# Fitting an antibody Fv to a MoaD/ThiS family protein

This site on a MoaD/ThiS family protein poses a mixed chemical problem. Aromatic rings, which favor being covered, lie among charged groups that need water or polar partners, next to a glycine-rich tail that is likely to be flexible.

Target sequence: MNVNFYATLRLITGKKTVSLDHLPDGVTVREVLEECFKLYPALRAELMKNDQEMLGHVHFFVNGRDVPYLPDVLETRISRSDKLDVFPAVGGGSGWGNGW

Starting binder: VH: QVQLVQSGAEVKETGESLNISCKVSGNGFNAMILSWVRQMPGNGLEWMGRIRVRDSKTNYRPSFQGHVTISADKSTSTAYLQWRSLKASDTAMYYCARISHYLSPSGTIIELFDIWGQGTMVTVSS VL: EIVMTQSPLTLPVTPGAPASISCRSSQSLVDSNGDNYLDWYLQKPGQSPQLLIYLASNRFSGVPDRFSGSGSGTDFTLKISRVEAEDVGVYYCMQSFGGYDFGQGTRLEIK

Predicted complex (target, then binder):
Amino acid sequence: MNVNFYATLRLITGKKTVSLDHLPDGVTVREVLEECFKLYPALRAELMKNDQEMLGHVHFFVNGRDVPYLPDVLETRISRSDKLDVFPAVGGGSGWGNGW
Amino acid sequence: QVQLVQSGAEVKETGESLNISCKVSGNGFNAMILSWVRQMPGNGLEWMGRIRVRDSKTNYRPSFQGHVTISADKSTSTAYLQWRSLKASDTAMYYCARISHYLSPSGTIIELFDIWGQGTMVTVSS
Amino acid sequence: EIVMTQSPLTLPVTPGAPASISCRSSQSLVDSNGDNYLDWYLQKPGQSPQLLIYLASNRFSGVPDRFSGSGSGTDFTLKISRVEAEDVGVYYCMQSFGGYDFGQGTRLEIK
């Protein structure tokens, strides 16, 4: 499966897309993140508040839907065909210009 | 799965205080942005303000600034809309709605009102 | 504040016929990336609003493909290719370019 990284996260990964082809269907978002952290340890501090939650302004999108808004949050199950996009805390937004 | 369940209808008098609630079932309350939207009788929708639950940051439509207060209680997963002193013109249906982040096909992060509560009717008599 | 103007305000439609609703904003809703911050909502009788279209032309999850949106800048259109009985309700455009402002609504009716 592929994970796309954006903005300053690419400074850590050196590329947009990281391939995790060894992960089976049905792994969780948490498991995907842990595999990314094994490859690029510096990602952890940019994405995680603690072992339980992501930083408040970080986005992990599954098919365009942000993980904090999914029923299972980090335990959301991923298929190999899902589109995974990860943005750092300084990513963009719409509407009000208050820096959410 | 995620539902916004609002408190029941209210019949009040001008000058009274009121607190109506929006309880969130399911996960993720701490990450939510919740808004209140007014619908006056026979009229359309009007956004009133929002709260980012994580840090309690609020934004209000200027016309409601100072008239209403929006708050959230993480321990009960509940957002609130409060009036200190009701006016007859506060007679309306009030909706709470979740603002969620979505990634557009063009790669823009946007905000959408994707889940709405059932509404709370507030009637204010003089 | 951005004034959002819809037309018509009431739209009677024969079942199976197409419908078209116009929304005009008092200022441009286009950002530097070319995205149009215009969304469409439907409020069915006795129900809360629900999202149909975002960024002018993108269908939200679960929205039938008979709904389509178009437009840019200040002029936007929602189209229903074949109106069905469950499409009855009030349609609102909303801008999210600066704050959130709804149009006054278009009531779709079966005649």

All structures and outcomes here come from computation, not experiment. HC and LC mark the binder's heavy and light chains, numbered sequentially rather than by an antibody scheme.

## 1. LC Phe97→Tyr

LC Phe97, in CDR-L3, only grazes target Gly95. Should I worry that a swap to Tyr might wreck binding?

No, it is predicted to leave binding alone. Tyr makes the same faint contact, so its hydroxyl probably has little to do. Phe stays.

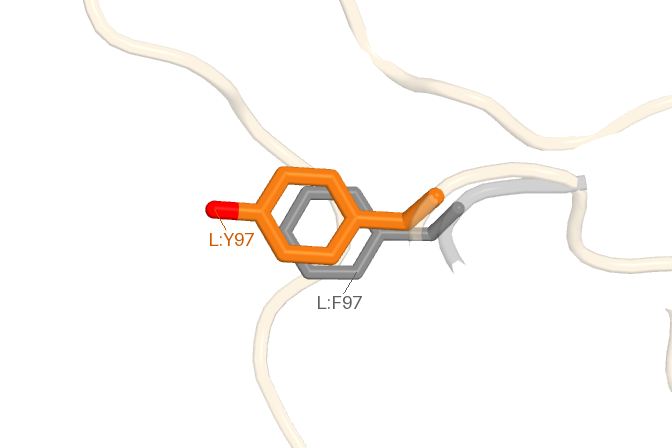
LC Phe97→Tyr, with the old side chain gray and the new one orange; target residues, blue in other close-ups, are too distant to appear. These views use one predicted model apiece and draw its polar contacts as dashes; only those that persist from model to model count as bonds in the text.

## 2. HC Glu111→Pro

The backbone of HC Glu111, in CDR-H3, hydrogen-bonds to target Ser94. Is Pro a gain-of-affinity swap?

Yes, predicted affinity improves, and Pro is carried forward. It makes no lasting target contact, and HC His101 loses its hydrogen bond to target Tyr69, so the contacts do not explain the gain.

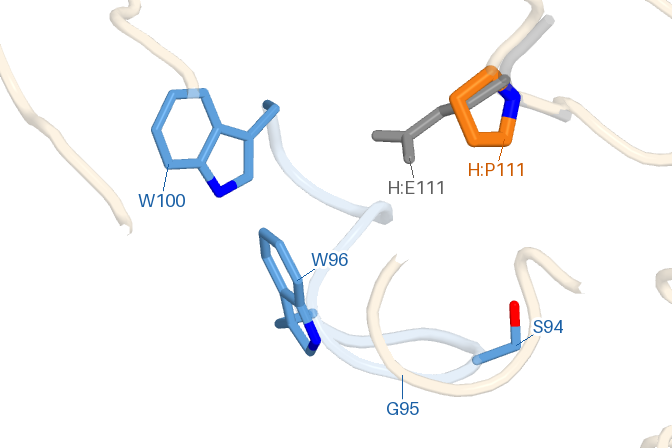
HC Glu111→Pro beside target Ser94, Gly95, Trp96 and Trp100.

## 3. HC Arg52→Val and Tyr102→Gln

HC Arg52, in CDR-H2, lies against target His57 and Trp100 and hydrogen-bonds to the target's Gly99 backbone. HC Tyr102, in CDR-H3, rests on target Arg65. Do Val and Gln give the target a stronger partner than the best design so far?

No, a weaker one is predicted, and both are dropped. The binder shifts, with Val meeting target Trp96 and Gln bonding to the target's Gly64 backbone. Lost packing around target Trp100 or Arg65 may be responsible, but neither swap is isolated.

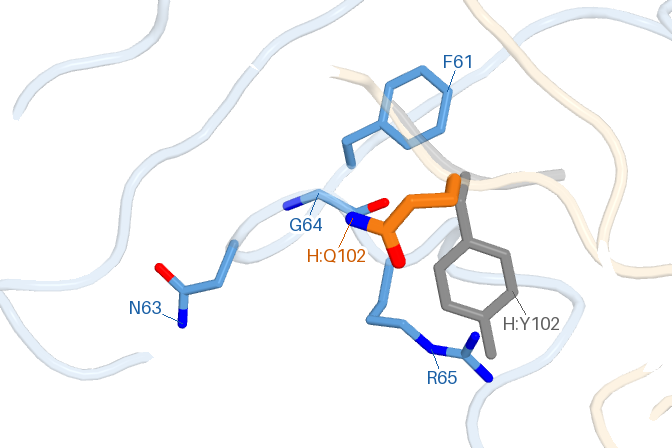
HC Tyr102→Gln near target Phe61, Gly64 and Arg65.

## 4. HC Ile33→Phe

HC Ile33, in CDR-H1, sits against target Trp100. Does Phe damage binding?

It does; modelled binding suffers badly, and Ile stays. No reliable binding arrangement emerges, perhaps because the larger, rigid ring cannot fit.

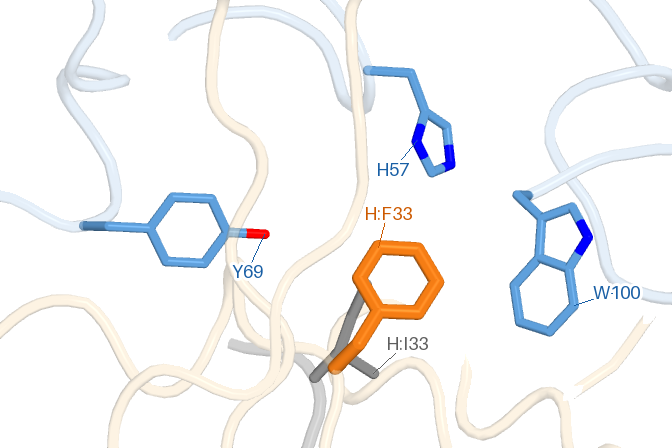
HC Ile33→Phe with target His57, Tyr69 and Trp100.

## 5. HC Asp55→Lys and LC Ser96→Ala

Neither HC Asp55, in CDR-H2, nor LC Ser96, in CDR-L3, touches the target consistently. Is the version with Lys and Ala a better binder?

No, it is computed to be on par and is not kept. Neither new residue engages the target. The binder moves, and a regained hydrogen bond to target Tyr69 may offset lost contacts with the tail's tryptophans.

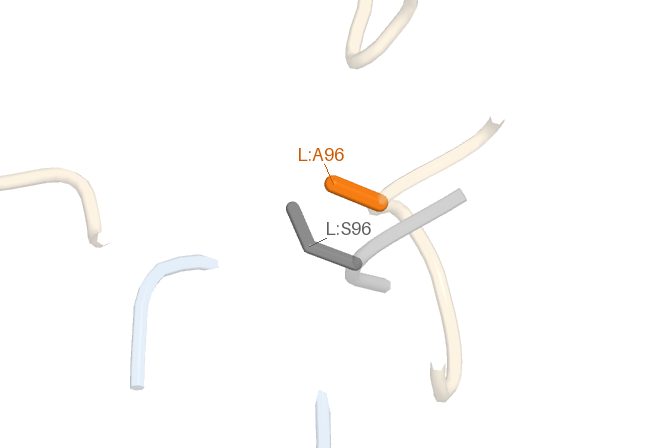
LC Ser96→Ala, with no target residue near enough to draw.

## 6. LC Ser96→Ala and Gly98→Arg

In CDR-L3, LC Ser96 has no regular target contact, and LC Gly98 brushes target Trp96. Do Ala and Arg leave the target bound more firmly?

Yes, more firmly in the prediction, and both are kept. Each only skims target Trp96, while HC His101 regains its hydrogen bond to target Tyr69, so the benefit may be indirect.

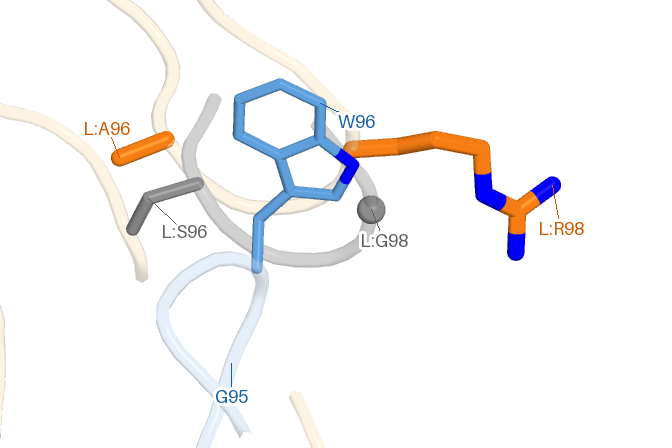
LC Ser96→Ala and Gly98→Arg beside target Gly95 and Trp96.

## 7. HC Leu34→Phe and Arg52→Ser

HC Leu34, in CDR-H1, makes no stable target contact, while HC Arg52 engages target Gly99 and Trp100. Should I fear for binding with Phe and Ser there?

No, predicted binding holds, though the pair is not adopted. Neither new residue holds the target, but the binder resettles with HC Arg61 and Pro62 against target Trp100, possibly replacing the lost contacts.

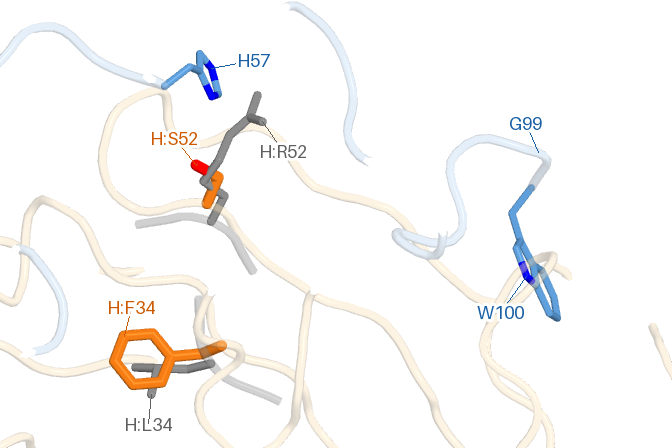
HC Arg52→Ser and Leu34→Phe with target His57, Gly99 and Trp100.

## 8. HC Met32→Gln, Leu34→Phe, Pro111→Glu and LC Tyr100→Phe

HC Met32, in CDR-H1, grazes target Tyr69, and HC Leu34 has no lasting contact. HC Pro111 meets target Gly97, and LC Tyr100, in CDR-L3, lies against target Trp96. Do these swaps together gain affinity?

Yes, computed affinity improves, and all are kept, undoing step 2. In a shifted complex, HC Gln32 hydrogen-bonds to the target's Pro68 backbone and rests on target Tyr69, which also bonds to the HC Ile99 backbone. The other new residues touch the target faintly at most. Better polar pairing along this helix is a plausible reason, though no single swap can claim it.

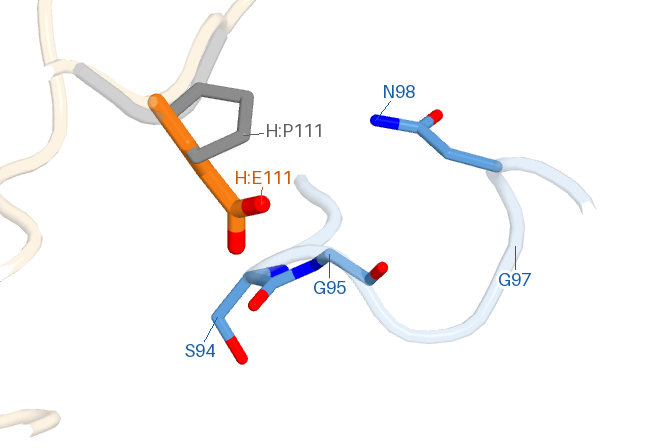
HC Pro111→Glu near target Ser94, Gly95, Gly97 and Asn98.

## 9. HC Asn59→Asp and Ile99→Val

HC Asn59, in CDR-H2, contacts target Trp96 and Trp100. HC Ile99, in CDR-H3, bonds through its backbone to target Tyr69. Do Asp and Val make a stronger partner?

No, an equivalent one is expected, so neither is kept. Asp still meets target Trp100, and Val preserves the backbone bond, which probably depends little on side-chain length.

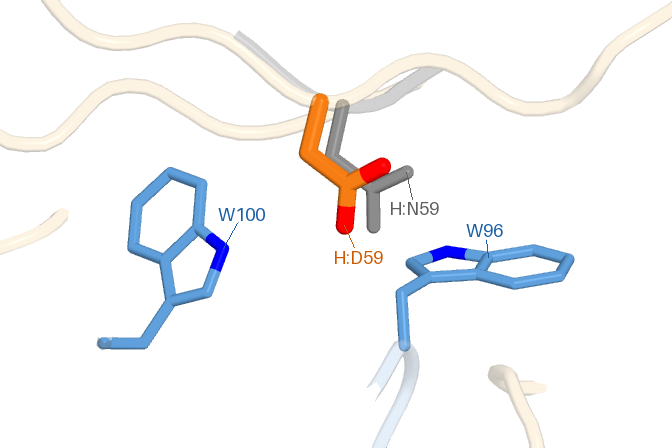
HC Asn59→Asp beside target Trp96 and Trp100.

## 10. HC Lys57→Phe and Ile109→His

HC Lys57, in CDR-H2, leans on target Trp96, and HC Ile109, in CDR-H3, covers target His59, Phe61 and Phe87. Do Phe and His harm binding?

They do; predicted binding falls sharply, and both are discarded. Phe loses hold of the target, while His keeps the neighbors Ile had. A polar ring may be costly to bury on this greasy patch, though the lost tryptophan contact could also matter.

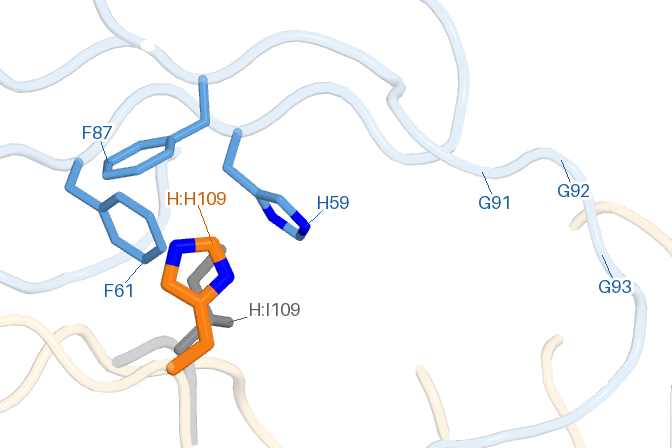
HC Ile109→His with target His59, Phe61 and Phe87.

## 11. LC Phe97→Tyr

LC Phe97 now brushes target Asn98. Is the Tyr version a better binder than the best design so far?

No, they are modelled as on par, and Phe remains. Tyr is just as peripheral. Elsewhere, HC Arg54 gains a salt bridge to target Glu53 but nears target Lys49, so attraction and repulsion may cancel.

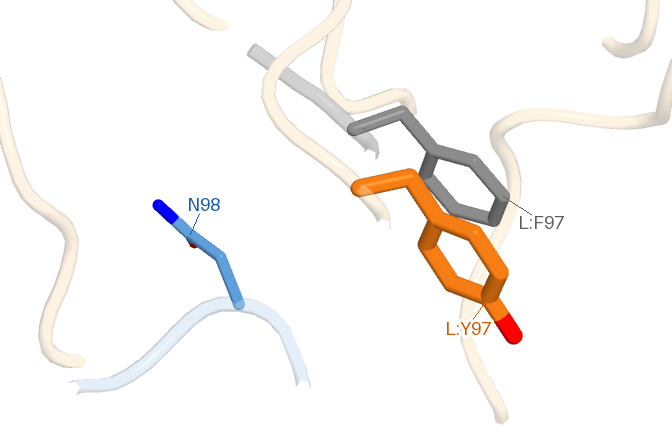
LC Phe97→Tyr beside target Asn98.

## 12. HC Tyr102→Leu and Leu103→Ala

HC Tyr102 rests on target Arg65. Its CDR-H3 neighbor Leu103 nestles among target Phe61, Gly64, Asp85 and Phe87, pairing backbones with that glycine. Do Leu and Ala hold the target more firmly?

No, far less firmly by prediction, and both are rejected. The complex has no dependable geometry. Shrinking both side chains probably removes important packing, but their shares cannot be separated.

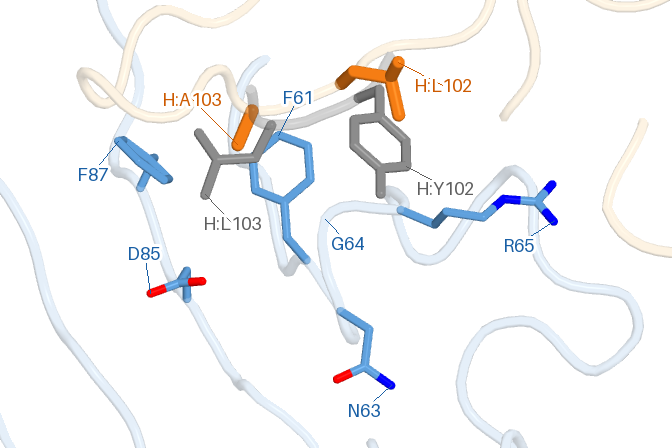
HC Tyr102→Leu and Leu103→Ala with target Phe61, Gly64, Arg65, Asp85 and Phe87.

## 13. HC Gly28→Tyr and Thr58→Ile

HC Gly28, in CDR-H1, lightly touches target Pro68 and Val73, and HC Thr58, in CDR-H2, skims target Trp96. Should Tyr and Ile worry me?

Yes, binding is predicted to worsen, so neither stays. Ile makes no lasting contact, while Tyr covers target Pro68, Val73 and Leu74 and bonds to the target's Gln52 backbone. However, HC Asn27 and Gln32 lose their hydrogen bonds to the target backbone, suggesting that the new contacts come at the cost of a disturbed loop.

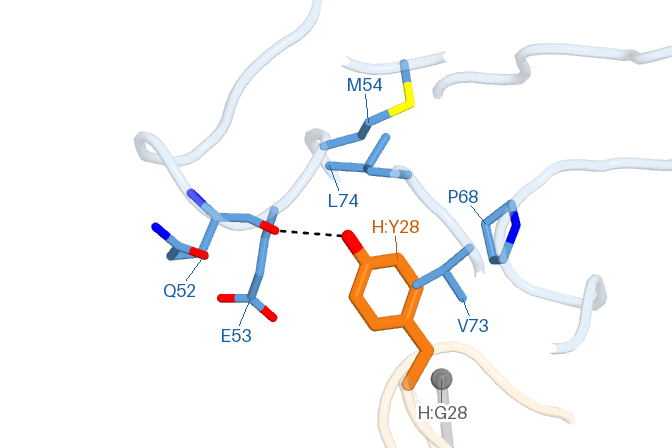
HC Gly28→Tyr among target Gln52, Pro68, Val73 and Leu74.

## 14. LC Phe100→Tyr

LC Phe100 only just reaches target Trp100. Is restoring Tyr a gain-of-affinity swap?

No, computed affinity is about the same, and Phe stays. Tyr grazes target Trp96 and Trp100, so the hydroxyl seems unimportant, and its removal probably did not drive step 8.

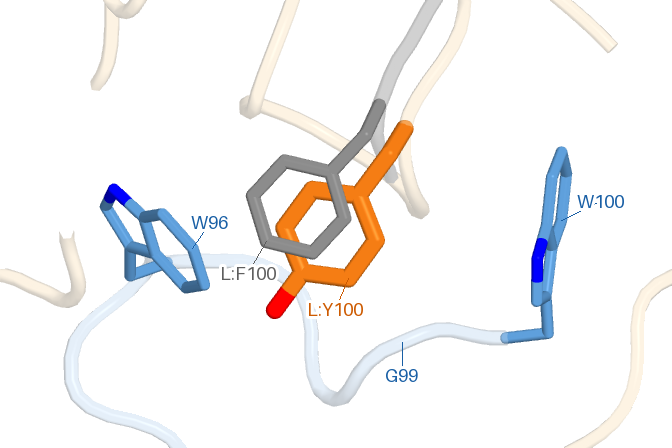
LC Phe100→Tyr near target Trp96, Gly99 and Trp100.

## 15. HC His101→Val and Tyr102→Trp

In CDR-H3, HC His101 contacts target His59, Asp66 and Tyr69, pairing backbones with the aspartate, and HC Tyr102 lies on target Arg65. Do Val and Trp give the target a stronger partner?

Yes, a stronger partner is predicted, and both are kept. Val retains the backbone bond and trades target His59 for Phe61, while Trp stays on target Arg65. HC Arg54 also gains a salt bridge to target Glu53. A nonpolar group beside phenylalanine and a broader ring against arginine may both help.

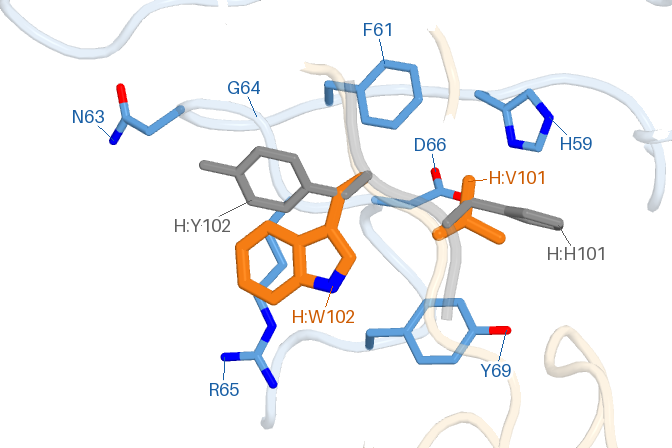
HC His101→Val and Tyr102→Trp with target His59, Phe61, Arg65, Asp66 and Tyr69.

## What does this target want from a binder?

The step 15 design is the best overall, predicted to bind far better than the start. It carries HC Met32→Gln, Leu34→Phe, His101→Val and Tyr102→Trp, with LC Ser96→Ala, Gly98→Arg and Tyr100→Phe.

Final binder: VH: QVQLVQSGAEVKETGESLNISCKVSGNGFNAQIFSWVRQMPGNGLEWMGRIRVRDSKTNYRPSFQGHVTISADKSTSTAYLQWRSLKASDTAMYYCARISVWLSPSGTIIELFDIWGQGTMVTVSS VL: EIVMTQSPLTLPVTPGAPASISCRSSQSLVDSNGDNYLDWYLQKPGQSPQLLIYLASNRFSGVPDRFSGSGSGTDFTLKISRVEAEDVGVYYCMQAFRGFDFGQGTRLEIK

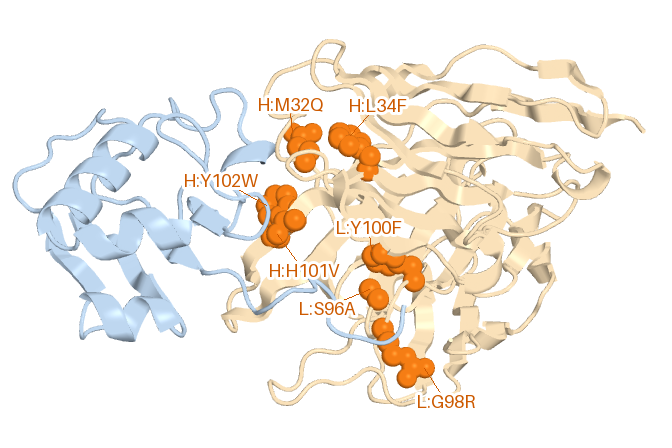
The final complex, with the target pale blue, the binder pale orange and the changed side chains as orange spheres.

The predictions favor a CDR-H3 with aliphatic side chains at HC 101, 103 and 109 over the target's Phe61 and Phe87 patch, an aromatic ring at HC 102 against target Arg65, and backbone pairing with target Gly64 and Asp66. In CDR-H1, they favor amides at HC 27 and 32 that bond to the target backbone around Tyr69. LC 97 and 100 accept either Phe or Tyr.

They disfavor a bulky ring at HC 33. Paired swaps also caution, less directly, against a polar residue at HC 109, smaller side chains at HC 102 and 103, and added bulk at HC 28 that costs existing hydrogen bonds.